Antibody Fv variants against small ribosomal subunit protein uS9

The target was small ribosomal subunit protein uS9: MANTQYAGTGRRKVSVARVRLTPGSGKITINNRSFEEYIPAANLRAVVIQPFAVTSTDGTYDVNVNVVGGGFAGQAGATRHGIARALLQVDPDFRPALKSAGLLTRDSRMVERKKPGLKKARRASQFSKR

The starting antibody Fv was: VH: QITLKESGPTLVKPTQTLTLTCTFSGFSLDTDLVQLSWIRQPPGKALEWLASILLDDGLLNNPSLKSRLTVTKDTSKNQVVLTMTNMDPVDTATYYCARNGALEPGALAFDIWGQGTLVTVSS VL: DIQMTQSPSSLSTSVGDRVTITCRASQDIKNVLAWYQQKPGKAPKLLIYAASKLQSGVASRFSGSGSGTDFTFTISSLQPEDVATYFCQQEYELPLTFGQGTKLEIK

Predicted structure:
């Protein structure tokens, strides 16, 4: 209980977010700053917490994030991805909801970089995974 | 040369379902933090945010209208579609689609708007 | 919901005059506030974001200031083409909300 902690690492573009969930009230801390302080815009904050919405776990976990690299947009995406992966540690049965919402894949532009085995890889255009 | 254009019916009867399409060009919804939103303005009144569709098909709704709104996207046609059920004369307004763009780290604003389409709800 | 209250609701002044419009948020929204211009029959146009940052392509006579709950929009020298309604809008908390508008006219 006091030691219960669920971890996930998320990535988007060059951003990497190390996410830890603990049972709590929904408090989010990013790089030792409050959620609203780190990400002032509401629509961007909504991006980050989508994994809680699709799993119906809003307000259940406190979130601690260390994120590096990239700009705030990439960091927000990396954080979302890390939360989704940490939620799989909470309950593997969350996977269908998280997968159908596309929350388990990182930035498709980084992933679309082609790697054909025998041919040189290519890159994504500006969209999520296809 | 970024553009947004709303299209759909201009007259709807009470109880009918409104379907509006926003066709966009010059950018992709796959770009980080670029979100399309529906915003309406009743004649002579304040703008009201209806919904925003996120990059991953996530939807943010104004809670006052949540049960009536559906927003979907078709990235192959560069379109976002608003569906609003059970229309009433109080829903008479100009409906805009707008892009919520990342203007600097951590700052969003509606930087591109369509010209809007007036929808009148009356028998 | 965060209510955005503008003052005044209408204003009539002369070309060349300084115009000041205020916007008050019902709670702290930091600097997450934008200002828009809307001419009759047209869509809004973004002028100011993050309370004080001028949008690209917008004339330098427009400016914004403030943080927390009290915000000010200023036109340093009114031009004839500035006849419009002006709106503030917060993006700090959902639902996103707009001020009721200030109608600006020339005497």
């Amino acid at each position: 209980m006091a030691n219960t902690q669920y971890a996930g690492t998320g990535r988007r573009k060059v951003s990497v977010a190390r996410v830890r969930l603990t049972p709590g009230s929904g408090k989010i801390t990013i790089n030792n700053r409050s959620f609203e302080e780190y990400i002032p815009a509401a629509n961007l904050r909504a991006v980050v917490i989508q994994p809680f919405a699709v799993t119906s776990t809003d307000g259940t976990y406190d979130v601690n994030v260390n994120v590096v690299g990239g700009g705030f947009a990439g960091q927000a995406g990396a954080t979302r991805h890390g939360i989704a992966r940490a939620l799989l540690q909470v309950d593997p049965d969350f996977r269908p909801a998280l997968k159908s919402a596309g929350l388990l894949t990182r930035d498709s532009r980084m992933v679309e970089r082609k790697k054909p085995g025998l041919k040189k890889a290519r890159r994504a255009s500006q969209f999520s995974k296809r | 040369q970024i553009t947004l254009k709303e299209s759909g019916p201009t007259l709807v009867k009470p109880t009918q379902t409104l379907t509006l399409t926003c066709t966009f060009s010059g950018f992709s919804l796959d770009t980080d933090l670029v979100q399309l939103s529906w915003i309406r303005q009743p004649p002579g009144k304040a703008l009201e945010w209806l919904a925003s569709i996120l990059l991953d098909d996530g939807l943010l709704n104004n809670p006052s209208l949540k049960s009536r709104l559906t927003v979907t996207k078709d990235t192959s046609k560069n379109q976002v579609v608003l569906t609003m059920t059970n229309m009433d004369p109080v829903d008479t307004a100009t409906y805009y689609c707008a892009r919520n763009g990342a203007l600097e780290p951590g700052a969003l604003a509606f930087d591109i708007w369509g010209q809007g389409t007036l929808v009148t709800v009356s028998s | 919901d965060i209510q955005m209250t503008q003052s005044p609701s209408s204003l009539s002044t002369s070309v060349g005059d300084r115009v000041t419009i205020t916007c008050r948020a019902s709670q702290d929204i930091k600097n997450v506030l934008a200002w828009y211009q809307q001419k009759p029959g047209k869509a809004p146009k973004l002028l100011i974001y993050a309370a004080s940052k001028l949008q690209s392509g917008v004339a330098s006579r427009f400016s914004g200031s403030g943080s927390g709950t009290d915000f000010t929009f200023t036109i340093s020298s009114l031009q004839p083409e500035d006849v419009a309604t002006y709106f503030c809008q917060q993006e700090y908390e959902l639902p996103l909300t707009f001020g009721q508008g200030t109608k600006l006219e020339i005497k």

All structures and changes in binding described here were predicted by computation, and none was checked by measurement.

The first design carried H:D30E in CDR-H1 (H: and L: mark the binder's heavy and light chains, each numbered sequentially; target residues have no prefix). The aspartate had only grazed R12, R109, Q126, F127 and S128. Predicted affinity stayed about the same, so the starting Fv remained the parent, the design on which the next replacement was made. The longer glutamate merely brushed R12, apparently finding no firm partner.

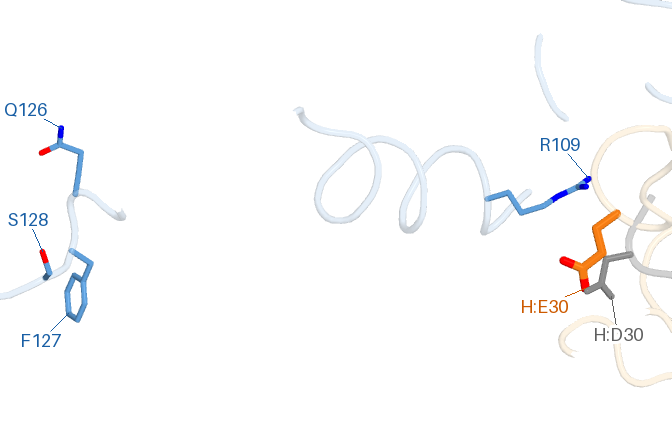
H:D30E is shown with the old side chain in gray, the new one in orange, and target residues R109, Q126, F127 and S128 in blue. Here and below, any dashes link polar atoms that lie close in one sampled model; the text counts only contacts that most of the models share.

In CDR-H2, H:G58L replaced a glycine that had made only slight contact with Q50. This design ranked higher and became the parent. The leucine packed against A46 and Q50, probably burying helix surface that glycine, with no side chain, had left uncovered.

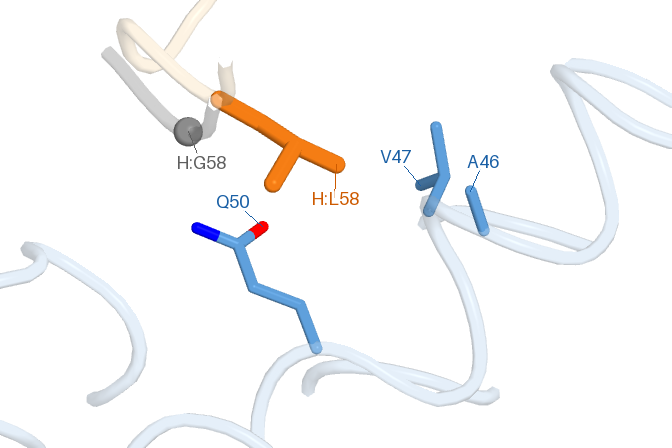
H:G58L is shown beside target residues A46, V47 and Q50.

L:Y92S removed a CDR-L3 ring that had rested against E36, at a position whose backbone hydrogen-bonded to R45. The design ranked level with the parent and was not kept. Serine preserved the backbone bond but lost the E36 contact, while H:D30 gained packing with R109. The ring therefore seemed dispensable, although the new contact may have offset its loss.

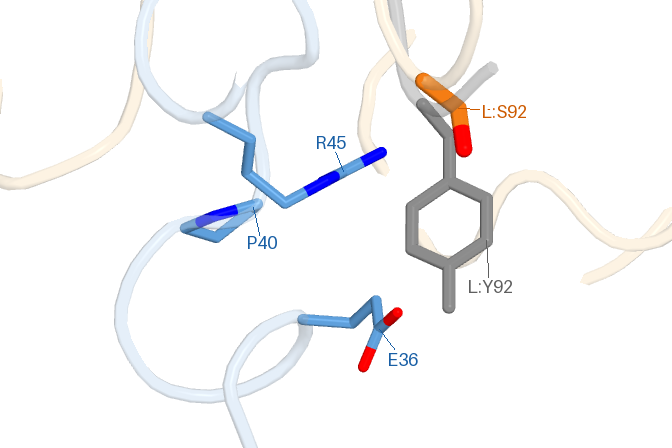
L:Y92S appears with target residues E36, P40 and R45.

L:Y92L exchanged the same tyrosine, with its contacts to E36 and R45, for leucine. Predicted affinity fell, and tyrosine stayed. The new complex could not be modelled reliably, so no contacts explained the result. Loss of the ring alone was an unlikely cause, since serine had been tolerated.

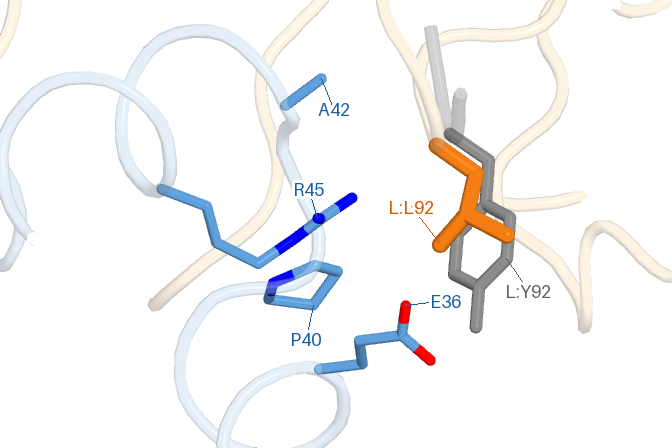
L:Y92L is drawn with target residues E36, P40, A42 and R45.

H:D30H replaced an aspartate that, in the current parent, lay near the similarly charged E112. Predicted affinity was essentially unchanged, and the parent was retained. The binder shifted on the target, with the histidine lying against R109 and forming a backbone hydrogen bond with K13. These contacts and the removal of a possible repulsion apparently brought no net benefit.

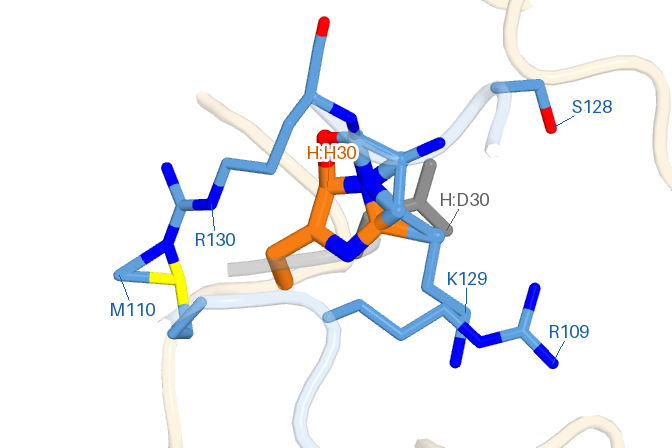
H:D30H is shown near target residues R109, M110, S128, K129 and R130, with the old binder overlaid on the new pose.

In H:L60M, methionine took the place of a CDR-H2 leucine that had packed against N43 and A46. The design was a poorer predicted binder and was dropped. Methionine touched the same residues, but elsewhere H:L33 lost contact with L44 and L:E91 gained a hydrogen bond to N43. That rearrangement, or the cost of ordering a more flexible side chain, may have been responsible.

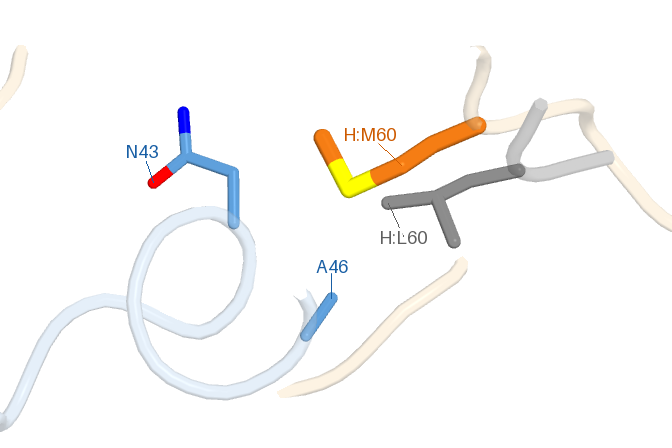
H:L60M appears beside target residues N43 and A46.

H:D30S substituted a small, neutral side chain for the aspartate near E112. The design ranked about the same, leaving the parent in place. Serine made only glancing contact with R12 and R109. With glutamate, histidine and serine all tolerated, neither charge nor size seemed to matter much here.

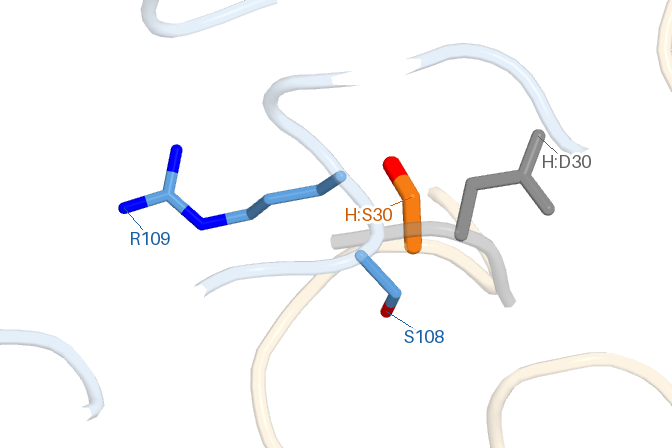
H:D30S is drawn with target residues S108 and R109.

H:Q35L altered a CDR-H1 glutamine that had both packed against N43 and hydrogen-bonded to it, including to its backbone. Predicted affinity held steady, and the replacement was not carried forward. Leucine kept the packing without the hydrogen bonds. Those bonds may have contributed little overall, because polar groups must give up bonds to water when they are buried.

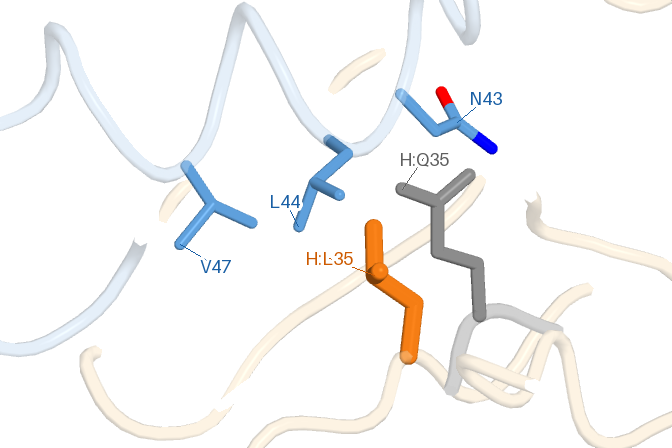
H:Q35L is shown with target residues N43, L44 and V47.

H:L58I swapped the leucine lying against A46 and Q50 for its isomer. Predicted affinity decreased, so leucine remained. Isoleucine kept Q50 but touched V47 and R80 instead of A46. Its branch sits closer to the backbone, which may have suited the loop or the helix surface less well despite equally nonpolar chemistry.

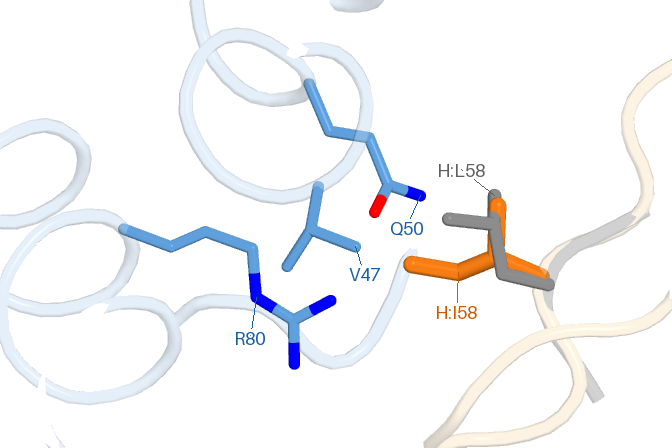
H:L58I appears with target residues V47, Q50 and R80, with the old binder overlaid on the new pose.

In CDR-H3, H:A107I replaced an alanine that had no consistent contact with the target. Predicted affinity rose, and this design, which also carried H:G58L, became the parent. Isoleucine reached P40, whose nonpolar ring probably offered a surface that alanine was too short to cover.

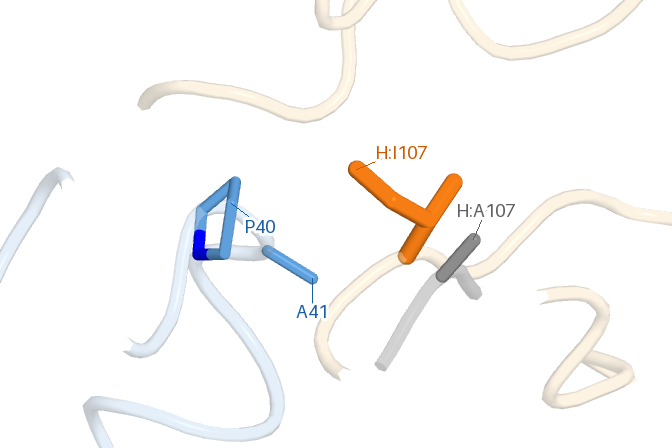
H:A107I is drawn beside target residues P40 and A41.

H:L33D put a negative charge in CDR-H1 where leucine had packed against L44 and A73. The design was a better predicted binder and became the parent, keeping both earlier replacements. Aspartate retained only the A73 contact and formed no salt bridge, so its contacts did not explain the gain. Longer-range attraction to this arginine- and lysine-rich target was one possibility.

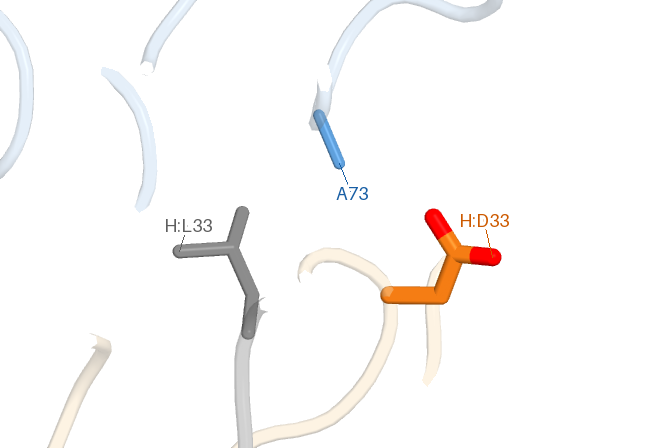
H:L33D is shown with target residue A73, with the old binder overlaid on the new pose.

H:S52F introduced an aromatic ring in CDR-H2 where serine had hydrogen-bonded to N43. It ranked lower than the parent and was discarded. Phenylalanine packed against N43 but had no hydroxyl to make the bond. The lost bond, the added bulk or both could have accounted for the result.

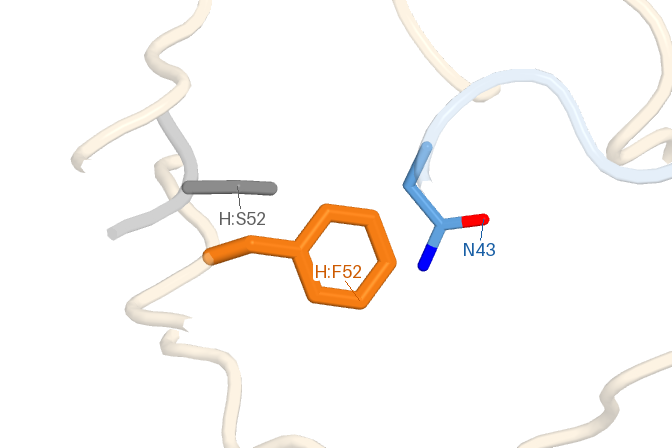
H:S52F appears next to target residue N43.

H:Q35Y replaced the glutamine that lay against N43 and hydrogen-bonded to it. Predicted affinity was about the same, and glutamine stayed. Tyrosine packed against L44 instead. Meanwhile N43 lost its hydrogen bond with H:S52 and its packing with H:L60, but gained a hydrogen bond with H:N100. The new contacts may have compensated for the old, suggesting that N43 could be accommodated in more than one way.

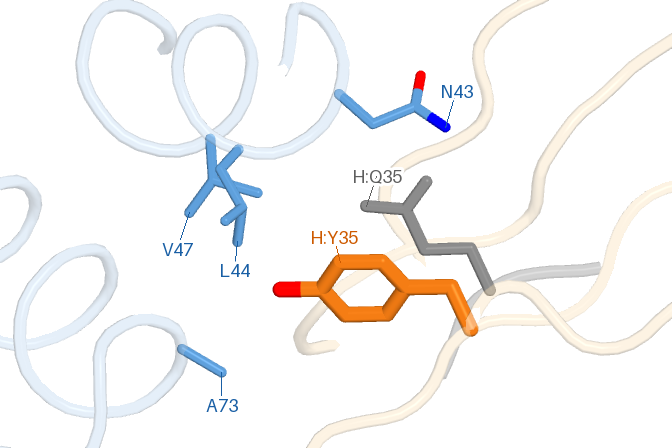
H:Q35Y is drawn among target residues N43, L44, V47 and A73.

H:L55I changed a CDR-H2 leucine that had rested against R12, V47 and R80. The design ranked alongside the parent and was not adopted. Isoleucine kept V47 and R80 but lost R12, which suggested that the R12 contact contributed little.

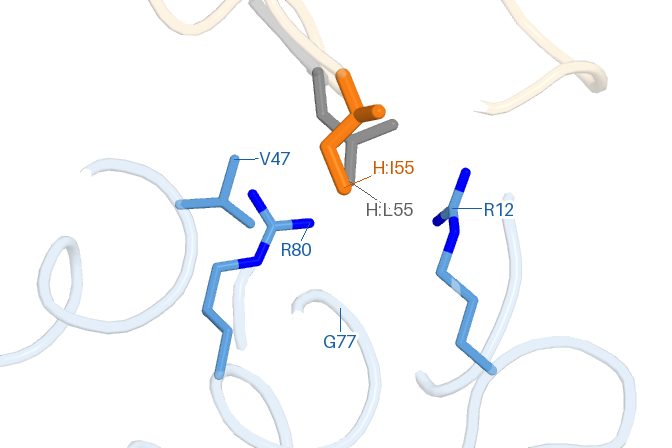
H:L55I is shown with target residues R12, V47, G77 and R80.

In CDR-L3, L:L94Q placed a polar side chain where leucine had packed against A42. Predicted affinity showed no clear change, and the parent stood. Glutamine gave up that packing for a hydrogen bond to N43, apparently an even trade.

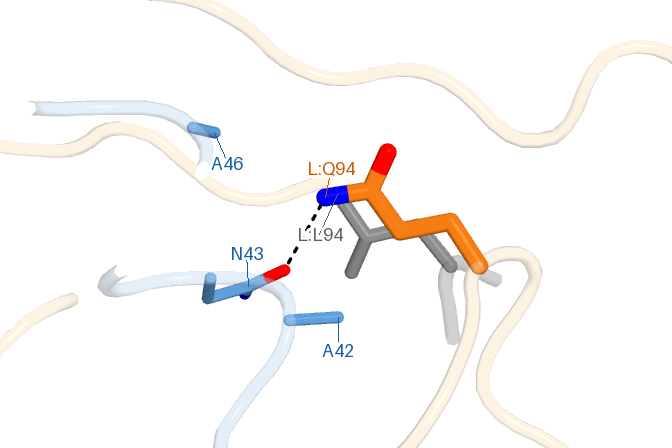
L:L94Q appears with target residues A42, N43 and A46.

The best design overall combined H:G58L, H:A107I and H:L33D. It ranked far higher than the starting Fv, although its interface was predicted with only moderate confidence.

Its sequence was: VH: QITLKESGPTLVKPTQTLTLTCTFSGFSLDTDDVQLSWIRQPPGKALEWLASILLDDLLLNNPSLKSRLTVTKDTSKNQVVLTMTNMDPVDTATYYCARNGALEPGILAFDIWGQGTLVTVSS VL: DIQMTQSPSSLSTSVGDRVTITCRASQDIKNVLAWYQQKPGKAPKLLIYAASKLQSGVASRFSGSGSGTDFTFTISSLQPEDVATYFCQQEYELPLTFGQGTKLEIK

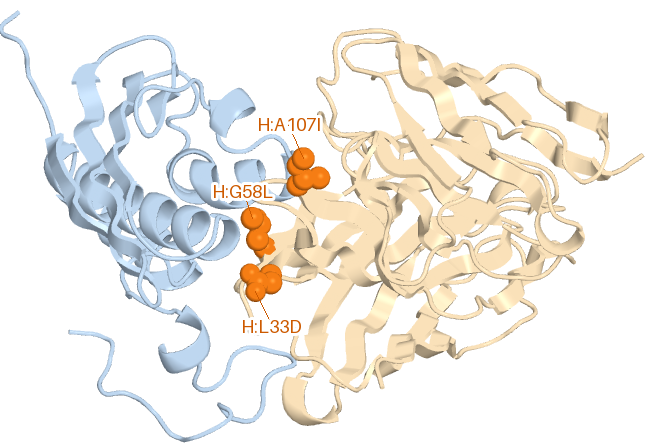
The whole final complex is shown with the target in pale blue, the binder in pale orange, and the side chains introduced by H:L33D, H:G58L and H:A107I as orange spheres.

Taken together, the predictions favored a binder that covered the target from P40 to Q50 with well-fitting nonpolar side chains. Leucine at H:58 lay against V47 and Q50 in the final model, leucine at H:60 against N43 and A46, and isoleucine at H:107 against P40. The exception was H:33, beside A73, where aspartate was preferred to leucine. The modelled interface also included a salt bridge from H:D56 to R80, backbone hydrogen bonds from H:G106 to A41 and L:E91 to A42, and packing by H:L54, H:P105, H:L108 and L:V32. Those positions were never varied, so their importance remained untested.

Near N43, the predictions favored a small, polar serine over phenylalanine at H:52, whereas H:35 and L:94 tolerated the alternatives tried, as did H:30 and H:55 elsewhere. They also argued against isoleucine at H:58, methionine at H:60 and leucine at L:92. Nonpolar character alone was thus not enough: predicted affinity rose when a larger side chain reached nearby target surface, but could fall when one that already fitted was reshaped.